An antibody Fv against a bacterial thioredoxin

A methionine stands out from the surface of this target, just after the first of its paired cysteines. The target is thioredoxin from an Armatimonadota bacterium, and the binder is an antibody Fv with two chains, VH and VL. Every complex described here is a model, and every binding outcome is a prediction drawn from those models, with nothing measured.

Target sequence: MAVPKNPQSRVTAVKNISSSAKSVKKTKPAAQAKLPKLVDLGAEKCMPCKMMVPVLEELRKEYKGKLEVVFIDVWKDRDAGEKYKIRAIPTQIFYDKNGKELARHEGYIPKEDIIKIFKEKGVEL

Starting design: VH: QVQLVESGAEVKKPGSSVKVSCKASGGSFSSYLFSWVRQAPGQGPEWMGGIYPKSGTAKYAPKFQGRVTITADDFAGTVYMELSSLRSEDTAMYYCAKTDLGEDYLIIDVWGKGTTVTVSS VL: QSVLTQPPSVSAAPGQKVTISCSGSSSNIDLFGASWYQQLPGTAPKLLIYDDNKRPSGIPDRFSGSKSGTSATLGITGLQTGDEADYYCGTYDTSKVSQWVFGGGTKLTVL

Backbone model:
Amino acid sequence: MAVPKNPQSRVTAVKNISSSAKSVKKTKPAAQAKLPKLVDLGAEKCMPCKMMVPVLEELRKEYKGKLEVVFIDVWKDRDAGEKYKIRAIPTQIFYDKNGKELARHEGYIPKEDIIKIFKEKGVEL
Amino acid sequence: QVQLVESGAEVKKPGSSVKVSCKASGGSFSSYLFSWVRQAPGQGPEWMGGIYPKSGTAKYAPKFQGRVTITADDFAGTVYMELSSLRSEDTAMYYCAKTDLGEDYLIIDVWGKGTTVTVSS
Amino acid sequence: QSVLTQPPSVSAAPGQKVTISCSGSSSNIDLFGASWYQQLPGTAPKLLIYDDNKRPSGIPDRFSGSKSGTSATLGITGLQTGDEADYYCGTYDTSKVSQWVFGGGTKLTVL
Repeated sequence: MAVPKNPQSRVTAVKNISSSAKSVKKTKPAAQAKLPKLVDLGAEKCMPCKMMVPVLEELRKEYKGKLEVVFIDVWKDRDAGEKYKIRAIPTQIFYDKNGKELARHEGYIPKEDIIKIFKEKGVEL
Repeated sequence: QVQLVESGAEVKKPGSSVKVSCKASGGSFSSYLFSWVRQAPGQGPEWMGGIYPKSGTAKYAPKFQGRVTITADDFAGTVYMELSSLRSEDTAMYYCAKTDLGEDYLIIDVWGKGTTVTVSS
Repeated sequence: QSVLTQPPSVSAAPGQKVTISCSGSSSNIDLFGASWYQQLPGTAPKLLIYDDNKRPSGIPDRFSGSKSGTSATLGITGLQTGDEADYYCGTYDTSKVSQWVFGGGTKLTVL
């Protein structure tokens, strides 16, 4: 997988080979949640992924009760890459409170830009 | 490959502000991460803050929060640093620098030549 | 002062070797690695070592780097008088607001 030349969005894609069996829906989709949601798919050793760690921690603290923040380690959850259809890490996926995907971003992204994307997509945090 | 050129040296009075510019050439300006680093005489480098010009989002070291503003003009290919409420302790060499974020590294890899800001009455 | 601690000075004769240490923590060097910068008198800092042990093009292999846990080390062999400079380690730190940090510097004297 080619890594973009842009340092801020330069990432390595991870491809998981896993069964595509339909997941058992024991829990309702994110559309049933009351909060908008940010999912960051990454890994422990990827440098842009490491830079996302403090961003996610700040969001959890500052937007407690206003934003659900989820991190998925694609090496520990081998199905995640195919499930979320990502091509690179880190990838952030933005959901509204009904579980509708609003946007995606590949690479490192500062906290303020995450907030800006939600606002541009009609979600005021 | 990337070249960074800061604006000329400045002499300022205490209490005033200074705005230093940094022209970047040789590459895609909006894709870079930029830093401002200063170095007082006889001291080590001190990171002041940085910016991603594509979004205009800036980050600041706590020591400078509230006195420093970093901005970018993507059209002009230029990054700016403004430091307010100047004191004699702000006399230093000010460097513009490019941060390179790779898959396995995060570095400040290209430095401008620097520009002197002297604060004296 | 700095979250990265370096000895203030080191010295050795031409042709000898020297090491310069940089002590950090789990919130910086352990997590993000370290870079080394050479600053010759009157010049801007120059990247010497990155990602702990990698050399940019044009840096001779008598400059080396390593990392062990929360510490980094710069090694210089075959010392030359032109190596007389200040040396800084640098890394990203997340102990508070995420930021770049530099060591206080080590002055190398070649005697």

Numbering runs sequentially along each chain and follows no antibody convention. Binder residues carry the prefix VH or VL.

The methionine is target M47, on a helical stretch that also presents P48, K50, M51 and P54. In the starting model, VH L101 in CDR-H3 lies against target M47, P48 and M51, and VH L106 against the two methionines. VH E103 makes a backbone-to-backbone hydrogen bond with target M47. VL F32 meets target M47 and K50, the latter also making a backbone hydrogen bond with VL L31, while VL Y92 covers target M51 and VL T94 rests on target P54. In CDR-H2, VH S55 and VH T57 hydrogen-bond to target D113, and VH T57 also touches target P110 and E112. Each mutant is compared with the template, meaning the best design so far, which at first is this one.

VH E103F, in CDR-H3, leaves predicted affinity about where it is. The phenylalanine keeps the glutamate's hydrogen bond to target M47, which needs only the backbone, and in a shifted pose it adds contacts with target C46 and I89. These bring no net gain, for reasons the contacts do not reveal. The template stays as it is.

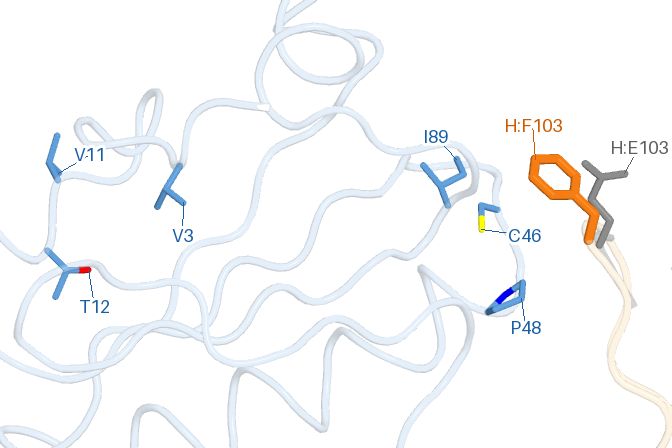
VH E103F near target C46, P48 and I89, with the old side chain in gray, the new one in orange and target residues in blue. These views use one predicted model apiece and draw its polar contacts as dashes; the text follows the consensus of the predictions, so the two can differ.

With VH Y52F, in CDR-H2, predicted affinity increases. The tyrosine only grazes target D113, whereas the phenylalanine, after the pose adjusts, lies against target Y108 and P110. The swap removes just a hydroxyl, so a reasonable inference is that a wholly nonpolar ring settles more easily against this aromatic and proline surface, with no polar group to satisfy. This mutant becomes the template.

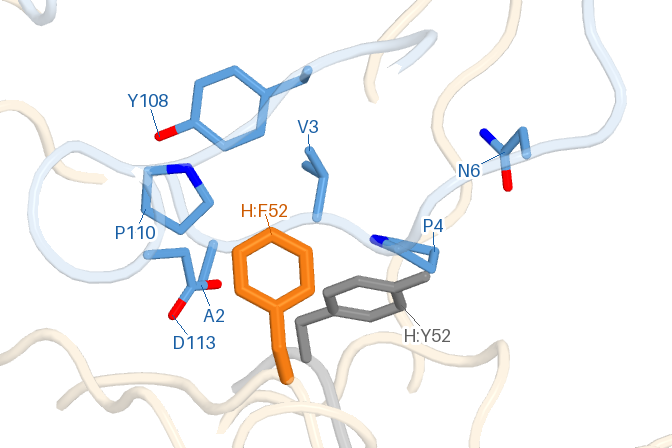
VH Y52F with target Y108, P110 and D113.

The pair VH Y105F and VL Y92I is strongly disfavored by the calculation. At VH 105, in CDR-H3, either ring only brushes target M47. At VL 92, in CDR-L3, the tyrosine covers target M51, but the shorter, branched isoleucine finds no lasting partner. The pose moves, VH F52 leaves target Y108 and P110, and VH T57 also leaves P110. The lost methionine contact is a plausible cause, although this mutant cannot separate the two swaps. Neither is kept.

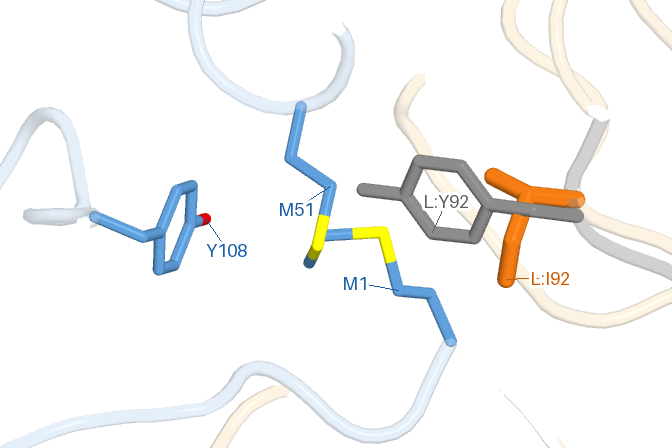
VL Y92I with target M51 and Y108.

Together, VH G50F and VH E103Y are predicted to be harmless, though no improvement. VH 50, in CDR-H2, has no stable contact with the target as either glycine or phenylalanine. The pose shifts, and VH Y103 behaves like the earlier phenylalanine, holding the backbone bond to target M47 and reaching target C46 and I89. Again a ring at that spot comes with no net benefit, and the template is unchanged.

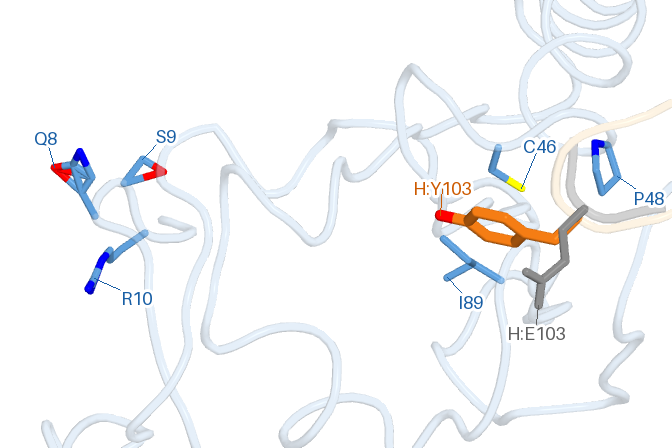
VH E103Y with target C46, P48 and I89.

Predicted affinity decreases sharply with VH T57Y. In the template, this CDR-H2 threonine touches target P110 and hydrogen-bonds to target D113. The tyrosine lies against target P110 and E112 in an altered pose, but the hydrogen bond is gone. A threonine holds its hydroxyl close to the backbone, while a tyrosine carries it at the far end of a ring, probably too far out to serve the same aspartate. The threonine stays.

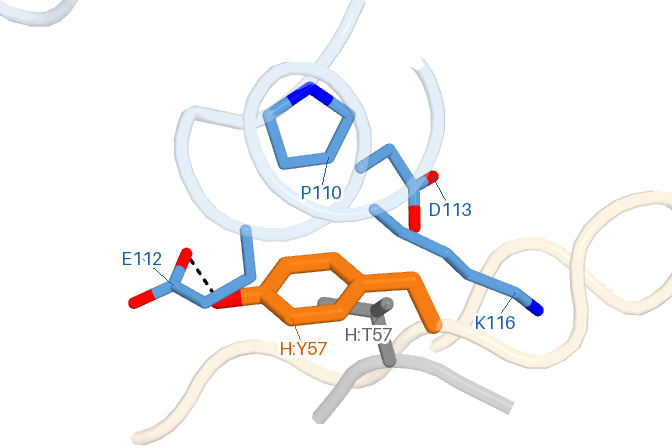
VH T57Y with target P110, E112, D113 and K116.

Combining VH K54D with VH L101D is predicted to be very harmful. The mutant yields no reliable docked model, so its contacts cannot be read. In the template, VH K54 in CDR-H2 has no regular partner, while VH L101 sits among target M47, P48 and M51. A carboxylate would be costly to bury among those nonpolar side chains, which makes VH L101D the likelier culprit, though the two swaps are not separated. Both are dropped.

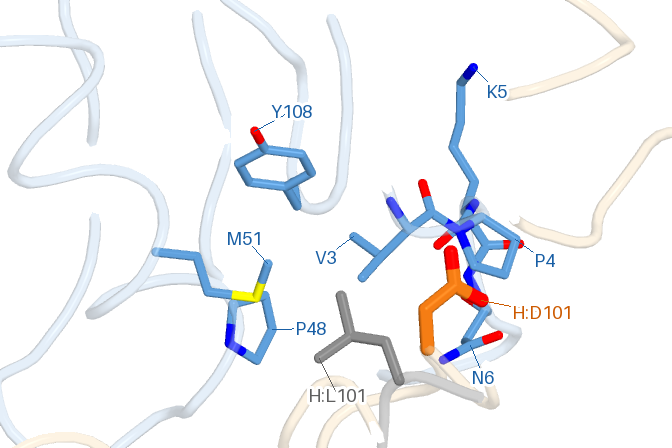
VH L101D near target P48, M51 and Y108, with the mutant laid onto the template's pose.

The calculation heavily disfavors VH F52W made together with VH D100G. The tryptophan still meets target Y108 and P110, and the glycine, in CDR-H3, gives up only the aspartate's faint contact with target N6. The pose changes, however: VH T57 slides from target P110 to E112, and VH L101 loses target M47 and P48. The larger ring may displace the binder, or the glycine may loosen the loop next to the leucine. The template stands.

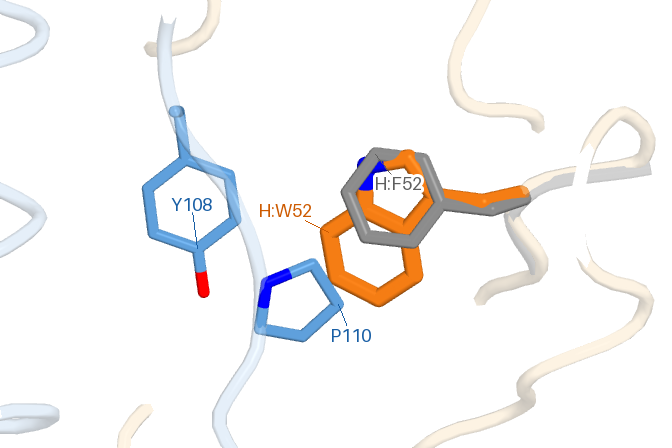
VH F52W with target Y108 and P110, the old binder laid onto the new pose.

For VH F52L with VL T94P, predicted affinity decreases by a wide margin. The leucine keeps target P110 but lacks the phenylalanine's contact with target Y108. The proline, in CDR-L3, rests on target P54 as the threonine does. In the shifted pose, VH T57 parts from target P110, and VH L101 from target M47 and P48. A flat ring may be needed to span both partners of VH 52, but proline also restricts its loop's backbone, so the blame cannot be assigned. Neither swap is carried forward.

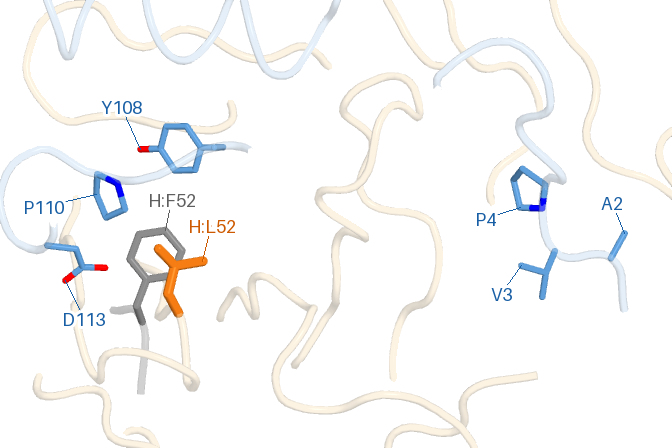
VH F52L with target Y108, P110 and D113.

VH K59W paired with VH E103L is predicted to do substantial harm. The template's VH K59, in CDR-H2, forms a salt bridge with target E112. Tryptophan trades that for contacts with target M51, Y108 and P110, and the pose moves. VH L103 only skims target M47, without the backbone bond. The added nonpolar contact apparently fails to repay the loss of these polar interactions, though the share of each swap is unknown. The pair is set aside.

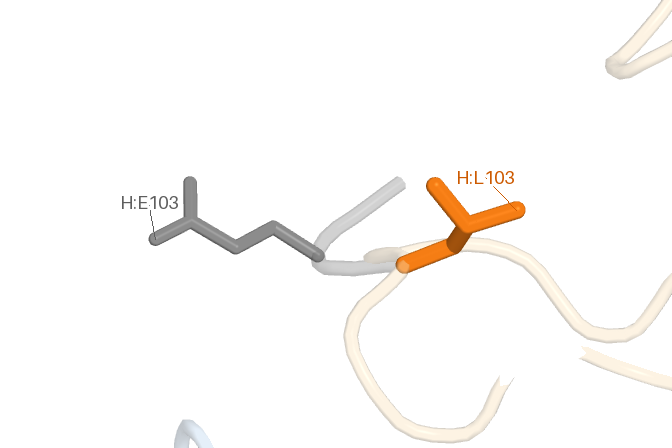
VH E103L, with the old binder laid onto the new pose and no target residue near enough to be drawn.

On its own, VL Y92N is strongly disfavored by the calculation. The small, polar asparagine holds no lasting contact where the tyrosine covers target M51. As the pose shifts, VH F52 loses target Y108 and P110, and VL F32 loses target M47. The isoleucine mutant shows much the same pattern, which suggests that a broad ring against the methionine helps position the whole Fv. The tyrosine remains.

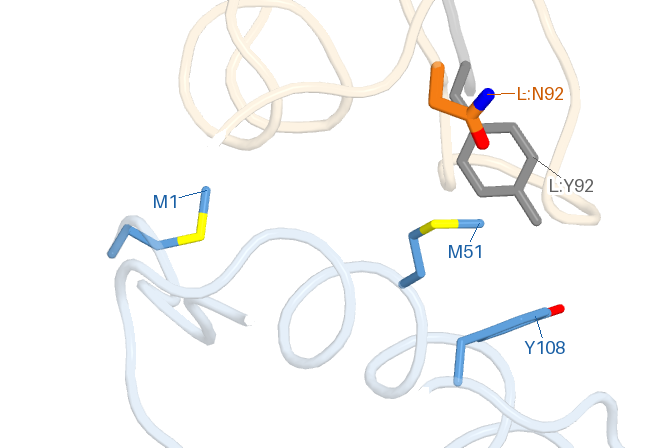
VL Y92N with target M51 and Y108.

Predicted affinity decreases steeply with VH L101A, and the model no longer settles on a trustworthy placement. Alanine introduces no charge and simply removes most of the side chain that meets target M47, P48 and M51. Read alongside the aspartate mutant, this suggests that the position needs nonpolar bulk to fill the space against the target. The template keeps its leucine.

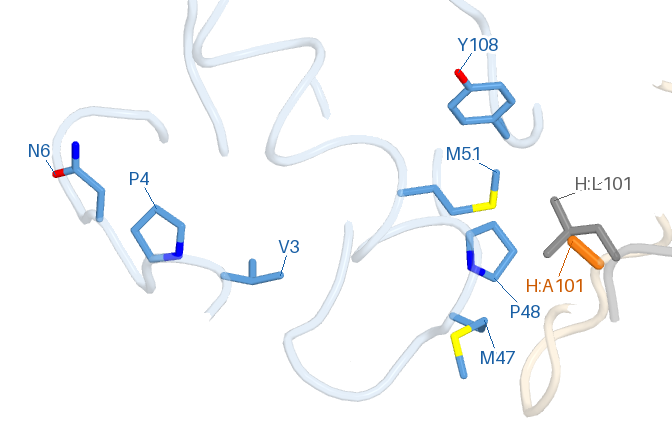
VH L101A with target M47, P48, M51 and Y108.

VH E103F, this time together with VH I107G, is predicted to be helpful. VH 107 has no stable target contact before or after, yet the pose shifts and the CDR-H3 contacts are redrawn. VH F103 rests on target A88, giving up the backbone bond to target M47. VH L101 leaves target M47 and P48 for target Y108, gaining both packing and a backbone-to-backbone hydrogen bond there. VH Y105 moves onto target M47 as VH L106 leaves it. Glycine may let the loop adopt a new shape, but it is never tested alone, and the earlier neutral result for VH E103F comes from a different template. The credit belongs to the pair, and this mutant becomes the template.

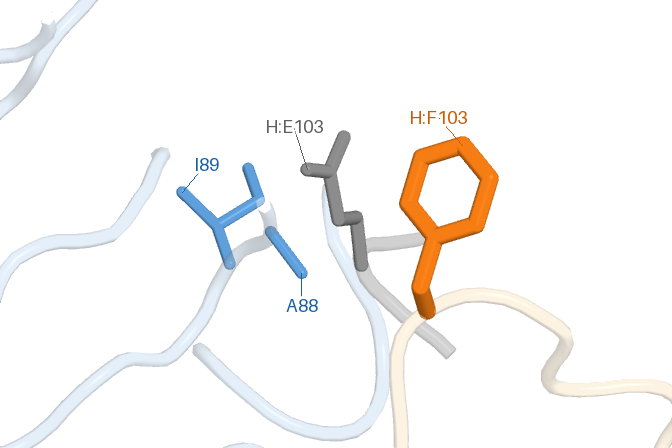
VH E103F with target A88 and I89, the old binder laid onto the new pose.

VL K96P, in CDR-L3, brings a large decrease in predicted affinity. Neither lysine nor proline engages the target consistently, so the contacts do not explain the result. Proline might strain the loop that carries VL Y92 and VL T94, but that is conjecture. The swap is dropped.

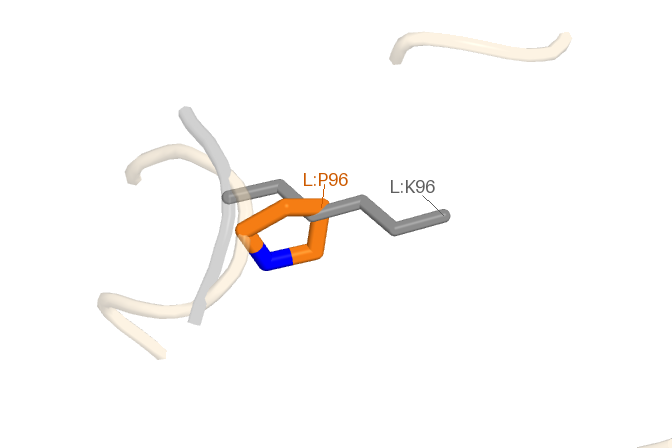
VL K96P, with the old binder laid onto the new pose and no target residue within drawing range.

The calculation also weighs heavily against VH G102D. This CDR-H3 glycine lightly touches target P48 and G107, while the aspartate finds no steady partner. The pose moves, VH L101 loses its backbone bond to target Y108, and VH Y105 leaves target M47 and P48. New contacts, VH F103 with target V3 and VH L106 with target M47, do not compensate. The loop probably needs glycine's small size or backbone freedom to approach so closely, and the template retains it.

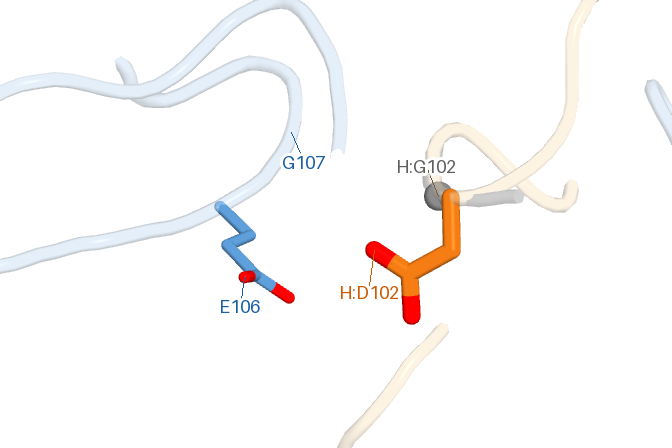
VH G102D with target E106 and G107.

VH Y105R is predicted to be very harmful. In this template the tyrosine lies across target M47 and P48, whereas the arginine makes no sustained contact. With the change of pose, VH L101 and VL W100 both lose target M51. A flexible, charged side chain appears to be a poor substitute for a ring on this nonpolar patch. The tyrosine stays.

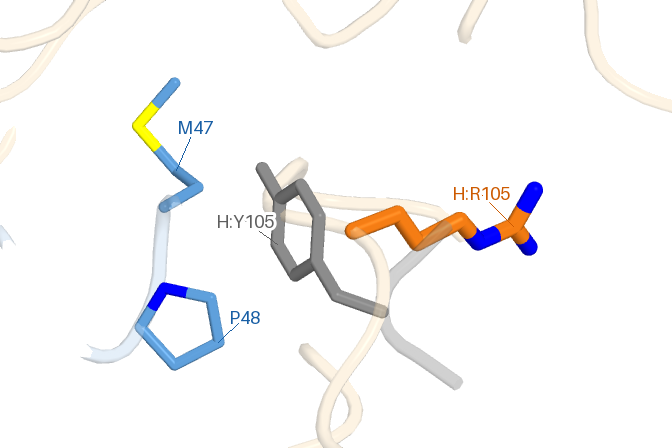
VH Y105R with target M47 and P48.

Predicted affinity increases with VH F103V. Valine rests on target A88 just as phenylalanine does, and the backbone hydrogen bond between VL L31 and target K50 disappears. The contacts do not account for the gain. Perhaps a compact side chain is enough for the small alanine and fits this loop arrangement more easily. The swap is kept.

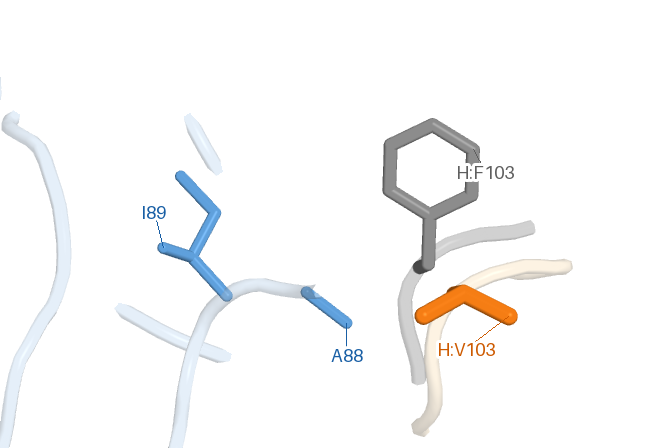
VH F103V with target A88 and I89.

This last mutant is the best design overall. It differs from the start by VH Y52F, VH E103V and VH I107G, its predicted affinity is far higher, and its interface is modeled with confidence.

Final design: VH: QVQLVESGAEVKKPGSSVKVSCKASGGSFSSYLFSWVRQAPGQGPEWMGGIFPKSGTAKYAPKFQGRVTITADDFAGTVYMELSSLRSEDTAMYYCAKTDLGVDYLGIDVWGKGTTVTVSS VL: QSVLTQPPSVSAAPGQKVTISCSGSSSNIDLFGASWYQQLPGTAPKLLIYDDNKRPSGIPDRFSGSKSGTSATLGITGLQTGDEADYYCGTYDTSKVSQWVFGGGTKLTVL

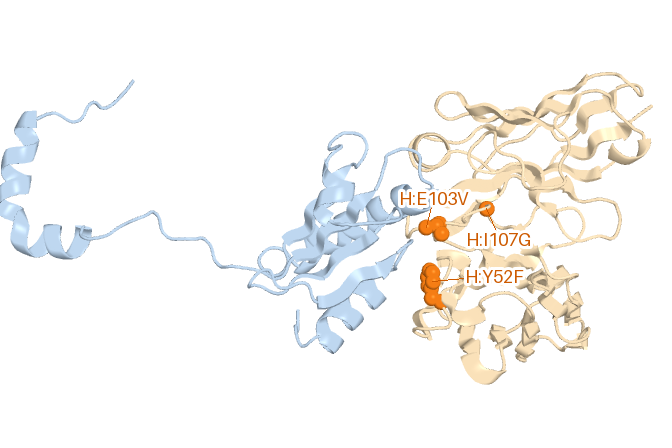
The whole final complex, with the target in pale blue, the binder in pale orange and the side chains that differ from the start as orange spheres.

The predictions favor a binder that covers the target's M47, P48 and M51 with aromatic and bulky nonpolar side chains. VL Y92 meets both methionines and VH Y105 lies over target M47 and P48, supported by VL F32 and VL W100. VH L101 spans target M51 and Y108 and bonds to the backbone of Y108. Beside it, the calculation prefers glycine to aspartate at VH 102 and, with glycine at VH 107, valine to phenylalanine at VH 103 against target A88. Target Y108 and P110 are best served by phenylalanine at VH 52.

At the polar edge, the favored design keeps short hydroxyl side chains, VH S55 and VH T57, hydrogen-bonded to target D113 and K116, and a positive charge, VH K59, opposite target E112. The predictions argue against shrinking VH L101, putting charged or small polar residues on the methionine patch, trading the hydrogen bond of VH T57 for a large ring, and placing proline at VL 96. Extra nonpolar contact alone does not reliably raise predicted affinity, and a residue that hardly touches the target can still matter.